A minibinder against a Thermoleophilaceae monooxygenase

The starting design was a 93-residue minibinder of helices and strands, set against a patch made mostly of loops on the antibiotic biosynthesis monooxygenase from Thermoleophilaceae bacterium. All structures and rankings here were computed, so they describe predicted interfaces that no experiment has checked.

Target sequence: MSAAGGASADGLAILVPWVANPFRGDKFESAWLPAAEAALDFGATGWAFFRSKEGLLDFSQWAFFEAKLDFERYWYSDEISAAREQASGLYQVPVLPIYYVIAGMGSLSPAQPSAG

Starting binder: SLEEEARAAVDRLKERSQELLGDMLKEFEIDLDFKLLRRDGAYFALVEIKPKQDKSNDLDYIAFVFRDGRLHIAEASAKDPEEKVKVFGEVLN

Here is the predicted structure of the unmutated complex.
Amino acid sequence: MSAAGGASADGLAILVPWVANPFRGDKFESAWLPAAEAALDFGATGWAFFRSKEGLLDFSQWAFFEAKLDFERYWYSDEISAAREQASGLYQVPVLPIYYVIAGMGSLSPAQPSAG
Amino acid sequence: SLEEEARAAVDRLKERSQELLGDMLKEFEIDLDFKLLRRDGAYFALVEIKPKQDKSNDLDYIAFVFRDGRLHIAEASAKDPEEKVKVFGEVLN
């Protein structure tokens, strides 16, 4: 039984900053979106994939995991390695994940603990 | 003639594209192919955008209508239309 409505966040937030190649922002977005969501298959507790309104080629991928090892299993998995190769030519390298300890987070509709 | 004026405008578009975009085109190995077209009595410039590193074969372009002595953006293909309009809007300035 989890504690109800805890105010603090646990775990790790990982930012993967992406820059699409010129004239390939829409194509990169479409190609990478499923791979960003696939973090859930590797134990991620959340994900987001943002495209900058200021720089039309700039993206931020966020993944939330309880442990760095789980993100690394996602990132270096055969599935995600193949996805990066399939998207080759659409984005600029190097692509370097940045790890954060979560100092706080929230929403207007906080998640509820699972009943079961 | 109108054709000669439109051709000159396309040549200037090509020169301006190289001036403003040349380093980026070289770095990312992007070819631009410039064409003058005539359709329904009007002249258009078509610029096809061909990144060599992209494994897709998608055709990508922006088109300009020649009107009142100038090129005006007329159409951009569905891939990144806002970026193309922004980039080539700067080239037209």
């Amino acid at each position: 039984m989890s504690a109800a409505g805890g105010a603090s966040a646990d775990g790790l937030a990982i930012l993967v900053p992406w820059v699409a190649n010129p004239f390939r922002g829409d194509k990169f977005e479409s190609a990478w979106l499923p791979a960003a969501e696939a973090a859930l298959d590797f134990g991620a507790t959340g994900w987001a994939f943002f495209r900058s309104k200021e720089g039309l080629l700039d993206f931020s991928q966020w993944a939330f995991f309880e442990a760095k090892l789980d993100f690394e299993r996602y990132w270096y998995s055969d599935e995600i390695s193949a996805a990066r190769e399939q998207a080759s030519g659409l984005y600029q390298v190097p692509v370097l994940p940045i790890y954060y300890v979560i100092a706080g987070m929230g929403s207007l509709s906080p998640a509820q603990p699972s009943a079961g | 003639s109108l054709e000669e004026e439109a051709r000159a405008a396309v040549d200037r578009l090509k020169e301006r594209s190289q001036e403003l975009l040349g380093d980026m085109l070289k770095e990312f190995e992007i070819d631009l192919d410039f064409k003058l077209l005539r359709r329904d009595g009007a002249y258009f410039a078509l610029v096809e955008i061909k990144p060599k590193q992209d494994k897709s074969n998608d055709l990508d372009y922006i088109a300009f209508v020649f009107r009142d002595g100038r090129l005006h953006i007329a159409e951009a293909s569905a891939k990144d239309p806002e970026e193309k309009v922004k980039v080539f809007g700067e080239v037209l300035n």

On the nonpolar side of the interface, binder M24, F28 and I30 gathered around target P22, while binder M24, I30, I49, E83, K84 and V87 surrounded target F23. On the polar side, binder D54 and D60 formed salt bridges with target R24, and binder D58 formed one with target K27. Binder D80 hydrogen-bonded to the backbone of target G25 and D26 and paired with target R51.

1. The first mutant, K84I, ranked lower than the starting design, which remained the running best. In the binder's second helix, isoleucine lay against target F23 just as lysine had. However, binder D80 lost its contact with target G25, a backbone hydrogen bond to target D26 and its salt bridge to target R51. The branched side chain may have unsettled the neighbouring loop.

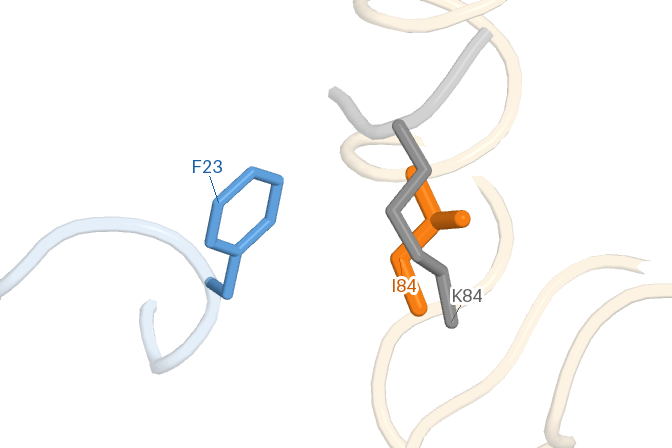
Binder K84I is shown beside target F23, with the old side chain gray, the new one orange and the target blue. Here and below, any dashes link polar atoms that lie close in one sampled model; the text counts only contacts that most of the models share.

2. E83L+F88L ranked far lower and was dropped. Both positions lay in the binder's second helix, where E83 had hydrogen-bonded to the backbone of target F23 and rested against target F23 and L57, while binder F88 only grazed F23. The mutant could not be placed reliably on the target. Leucine's side chain cannot make that hydrogen bond, a plausible cost, although either substitution could have been responsible.

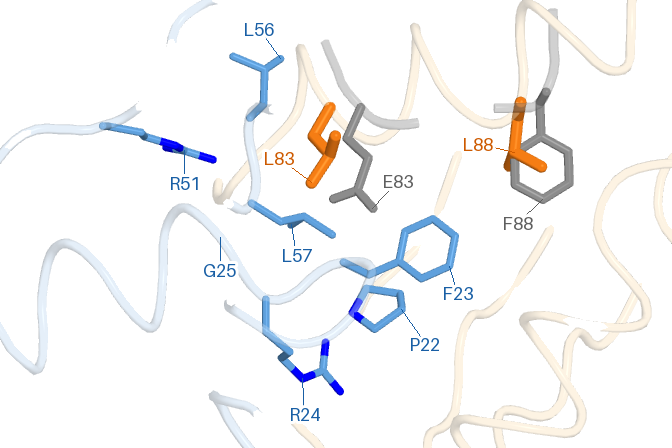
Binder E83L+F88L is shown with nearby target residues, including F23, L56 and L57.

3. P51A+K79E ranked higher and became the running best. In the binder's second strand, alanine kept only a faint touch on target R24, where proline had made fuller contact. At binder loop position 79, lysine had sat near the equally positive target K27; glutamate now lay against K27, though close to the negative target D26. Relief of the lysine repulsion might have helped, but neither substitution was tested alone.

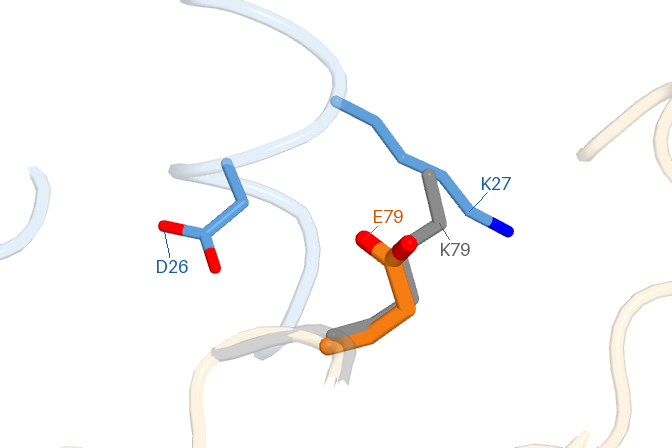
Binder K79E is shown with target D26 and K27.

4. With M24F+N57D+E79D, the design ranked lower, and the running best stood. Binder D79 gained a salt bridge to target K27, binder F24 kept the first helix in contact with target P22 and F23, and binder loop position 57 had no lasting contact in either form. Meanwhile, binder E83 lost touch with target L57. A new salt bridge was therefore not enough to carry this combination.

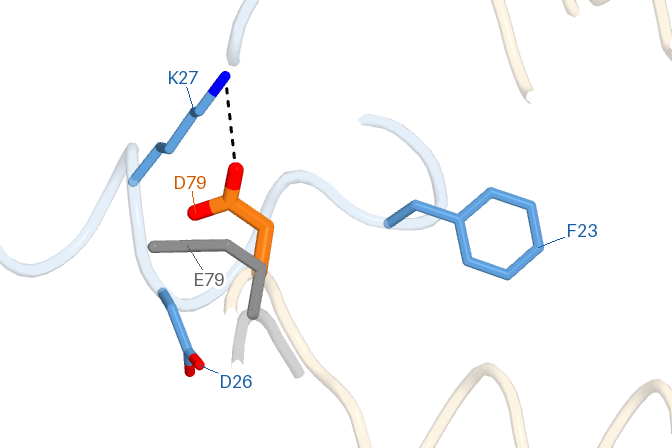
Binder E79D is shown with target F23, D26 and K27.

5. M24I+E83Q also ranked lower and was set aside. Binder Q83 preserved glutamate's contacts, including the hydrogen bond to the backbone of target F23. Binder I24 still reached target P22 but no longer F23, which the longer methionine had touched. That loss may have outweighed a new hydrogen bond from binder Q53 to target N21 and a new contact between binder D54 and target L90, though removing the charge at 83 could also have mattered.

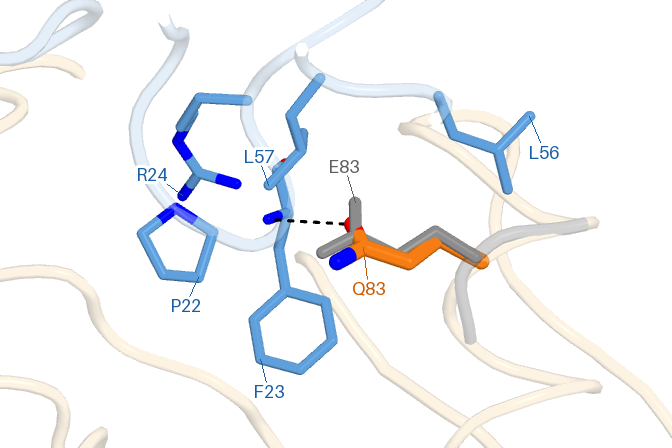
Binder E83Q is shown among target residues including F23, L56 and L57.

6. The single substitution Q53L ranked higher and joined P51A+K79E in the running best. This binder loop position touched target G89 both before and after, and the adjacent binder D54 gained contact with target L90. A nonpolar side chain may have settled the loop more comfortably beside this uncharged stretch of the target.

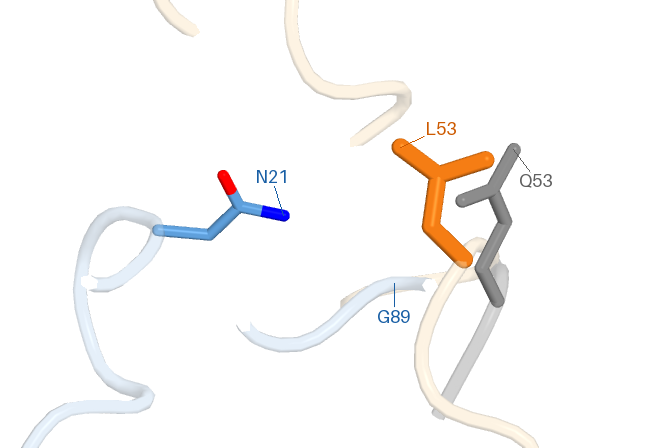
Binder Q53L is shown with target N21 and G89.

7. I30W ranked far lower than the new running best, so isoleucine stayed. From the binder's first strand, tryptophan kept the contacts with target P22 and F23 and extended to R24, but binder D54 no longer nestled against target K27 and L90. The large ring probably crowded the interface, gaining reach at the expense of the loop's fit.

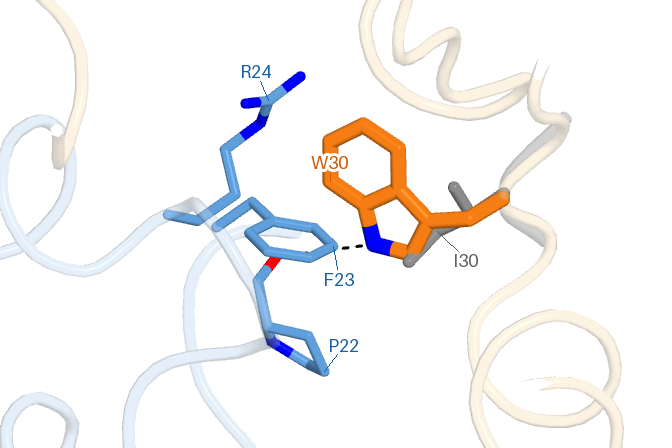
Binder I30W is shown with target P22, F23 and R24.

8. L71F left the ranking essentially unchanged and was not carried forward. Neither leucine nor phenylalanine at this position in the binder's fourth strand made lasting contact with the target, consistent with a tolerated nonpolar exchange outside the interface.

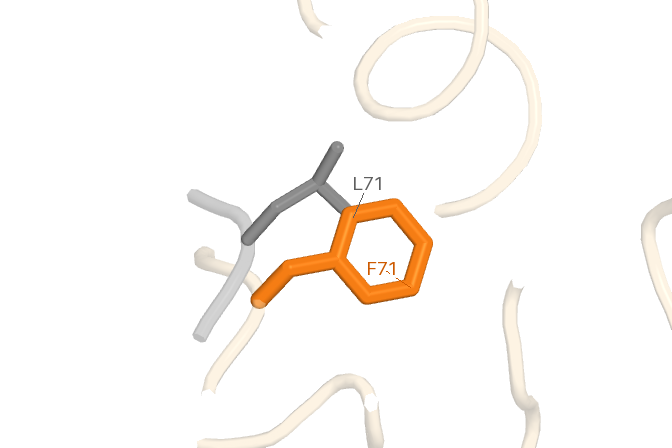
Binder L71F is shown with no target residue close enough to draw.

9. F88S ranked far lower and was rejected. The phenylalanine in the binder's second helix had only brushed target F23, and serine made no stable contact. Yet the binder shifted: its M24 and D80 lost target F23, and its E79 lost target K27, while binder K55 found a salt bridge with target E85. The ring may have supported the binder's own structure around F23, a role that its faint direct contact would conceal.

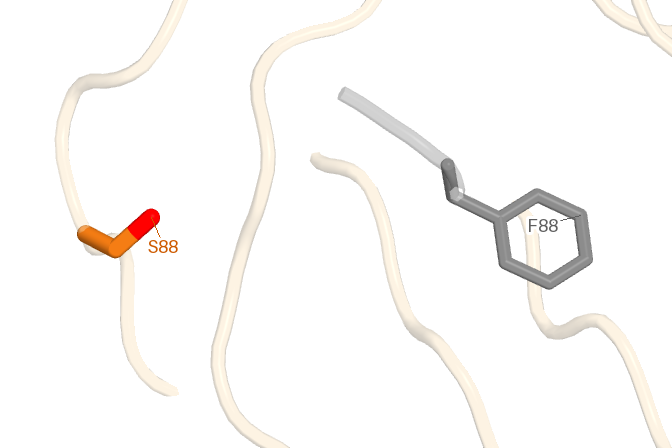
Binder F88S is shown with the old binder laid onto the new pose and no target residue near enough to draw.

10. S56T ranked about level with the running best, which kept its serine. Both residues hydrogen-bonded from the binder loop to target K27. Threonine retains serine's hydroxyl, and its extra methyl group apparently made little difference.

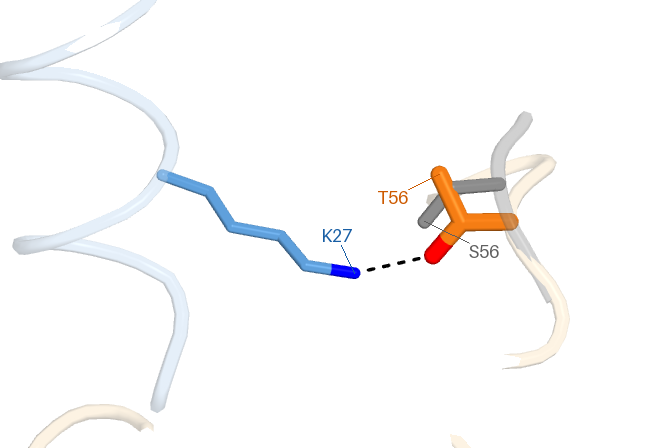
Binder S56T is shown with target K27.

11. The D60G mutant ranked lower and was not kept. Glycine removed the binder loop's salt bridge from this position to target R24. Binder D54 also lost its close fit against target R24 and K27, and binder I30 lost target P22. New contacts, from binder L59 to target F23 and R24 and from binder K86 to the backbone of target E54, did not compensate. Both the missing charge and a more flexible loop could have contributed.

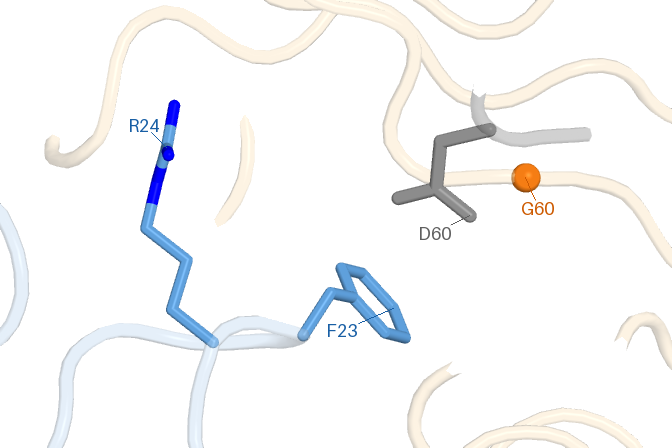
Binder D60G is shown with target F23 and R24.

12. F28L+K55E+E79R ranked far lower, leaving the running best in place. F28, in the binder's first helix, had lain against target N21, P22 and Q92; in the binder's loops, K55 had skimmed target S88 and E79 had touched target K27. No dependable arrangement emerged for the mutant. Losing the broad aromatic surface or placing arginine near target K27 might have hurt, but the effects could not be separated.

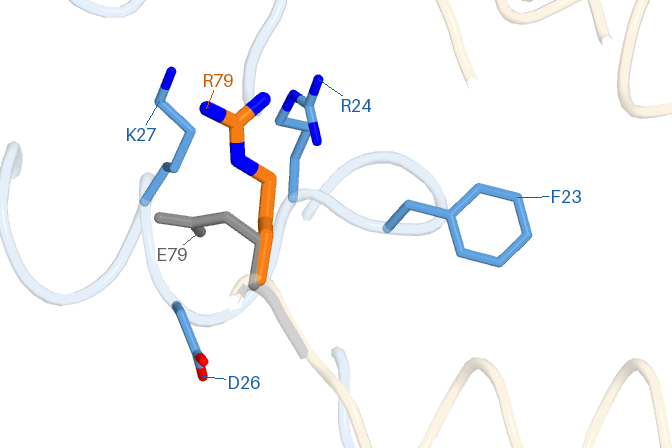
Binder E79R is shown with target F23, R24, D26 and K27, with the mutant laid onto the earlier design's pose.

13. D31E+S77P+E79K ranked higher, and all three substitutions entered the running best. Binder positions 31, in the first strand, and 77, in a loop, made no lasting target contact before or after. The restored binder K79 gave up contact with target K27 and just grazed target D26, no longer as a like charge. Binder F88 closed onto target F23 as binder D80 and V87 lost contact with it. Proline may have stiffened the loop, but the contacts did not single out a cause, and opposite changes at 79 had now each appeared in an improved mutant.

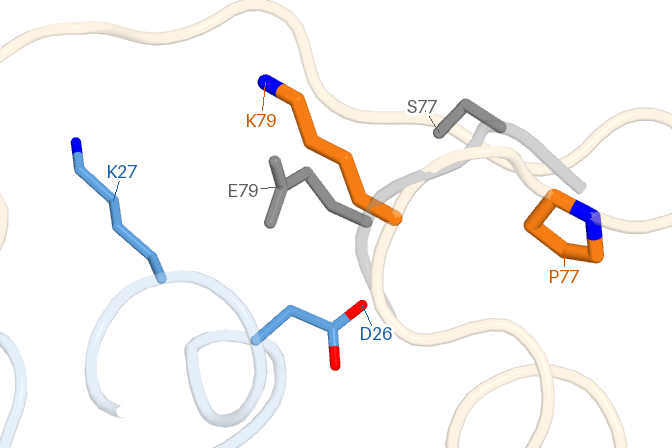
Binder S77P+E79K is shown with target D26 and K27.

14. D58L+D60Q+E82L ranked far lower and was discarded. The binder loop's D58 and D60 had formed salt bridges with target K27 and R24, respectively, and E82 in the binder's second helix had touched target L56. The mutant's position on the target was too uncertain to read contacts from. Stripping acids from a loop facing positive residues was a likely cause, though the substitution at 82 may have contributed.

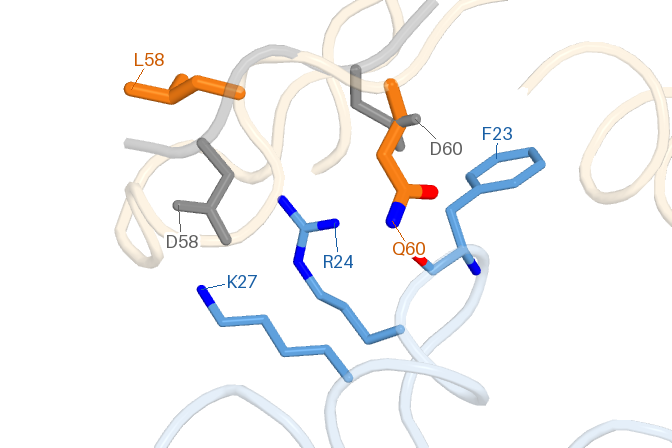
Binder D58L+D60Q is shown with target F23, R24 and K27, with the mutant laid onto the earlier design's pose.

15. For S56L+D80E, the ranking was far lower, and neither substitution was retained. Leucine at binder position 56 traded a hydrogen bond to target K27 for nonpolar contact with target K27 and L90, and binder V87 regained target F23. Binder E80 kept none of aspartate's contacts with target G25, D26 and R51. Glutamate has the same charge but is one carbon longer, suggesting that exact reach mattered there, although D80E was not tested alone.

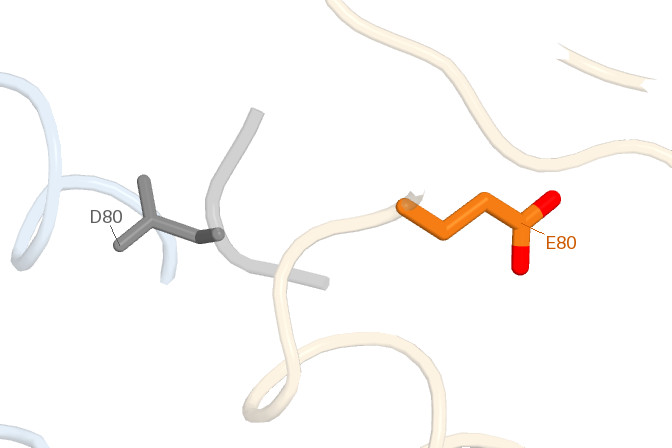
Binder D80E is shown with the old binder laid onto the new pose and no target residue near enough to draw.

16. I30V+L53P ranked far lower and did not replace the running best. The smaller binder V30 held target F23 but lost P22. Binder P53 lay against target G89 and L90, where leucine had by then only brushed target N21, S88 and G89. Binder K52 gained a backbone hydrogen bond to target R24, but binder D54 lost its salt bridge to R24 and its close fit against target R24 and K27. Proline may have reshaped the loop, and valine may have left a gap.

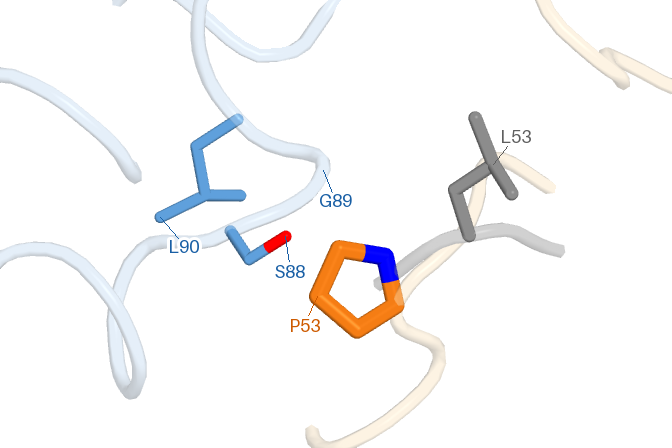
Binder L53P is shown with target S88, G89 and L90, with the old binder laid onto the new pose.

17. D54V+D58Q+D60Q ranked far lower, and the running best held. In this binder loop, D54 had formed salt bridges with target R24 and K27, D58 with K27, and D60 with R24. With those charges gone, the prediction gave no trustworthy placement. Glutamine can hydrogen-bond but cannot form a salt bridge, so the loop probably needed negative charge as well as polarity.

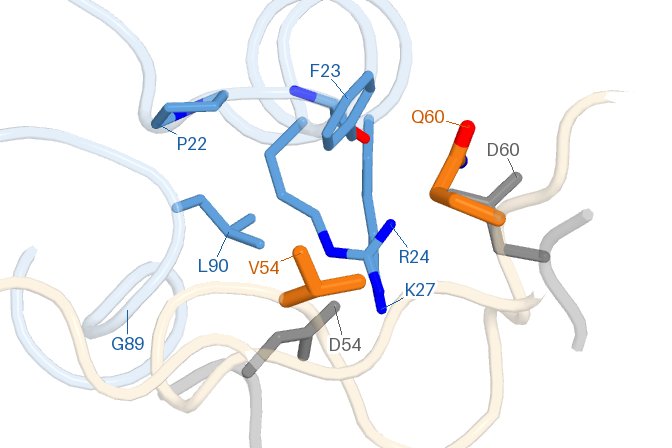
Binder D54V+D60Q is shown with target residues including R24, K27 and L90, with the mutant laid onto the earlier design's pose.

The best design overall was mutant 13, which ranked far higher than the start and had a confidently predicted interface. It carried D31E+P51A+Q53L+S77P, with binder position 79 back at its original lysine.

Final binder: SLEEEARAAVDRLKERSQELLGDMLKEFEIELDFKLLRRDGAYFALVEIKAKLDKSNDLDYIAFVFRDGRLHIAEAPAKDPEEKVKVFGEVLN

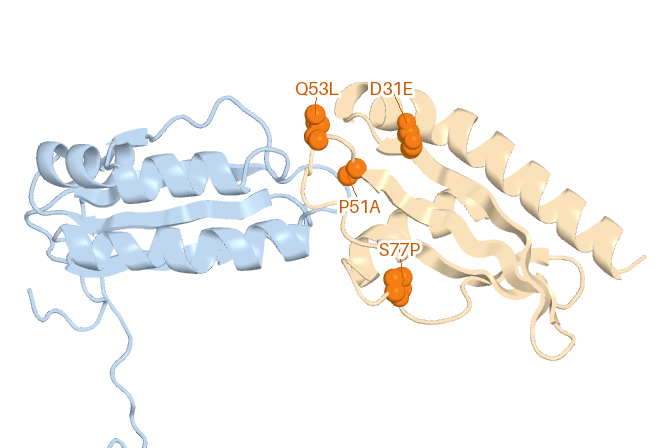
The final complex is shown with the target pale blue, the binder pale orange and the side chains that differ from the start as orange spheres.

Taken together, the predictions favored a closely fitted nonpolar surface around target P22 and F23, built from binder M24, F28, I30, I49 and F88. Binder K84 lay alongside, E83 hydrogen-bonded to the target backbone, and E82 touched target L56. They also favored an acidic loop facing target R24 and K27, with aspartates at binder positions 54, 58 and 60 and a small hydroxyl side chain at 56. Binder D80 supplied a short acid for the backbone of target G25 and D26 and for target R51. Leucine was preferred to glutamine at binder position 53, while no clear charge preference emerged at 79.

The clearest things to avoid in the binder, judging from single substitutions, were tryptophan at 30, glycine at 60, isoleucine at 84 and serine at 88. Combined substitutions also cautioned against neutralizing the acidic loop, lengthening D80, putting proline at 53 or replacing F28 or E83 with leucine. The predicted gains came from changes around the edges of the interface that left its central side chains in place.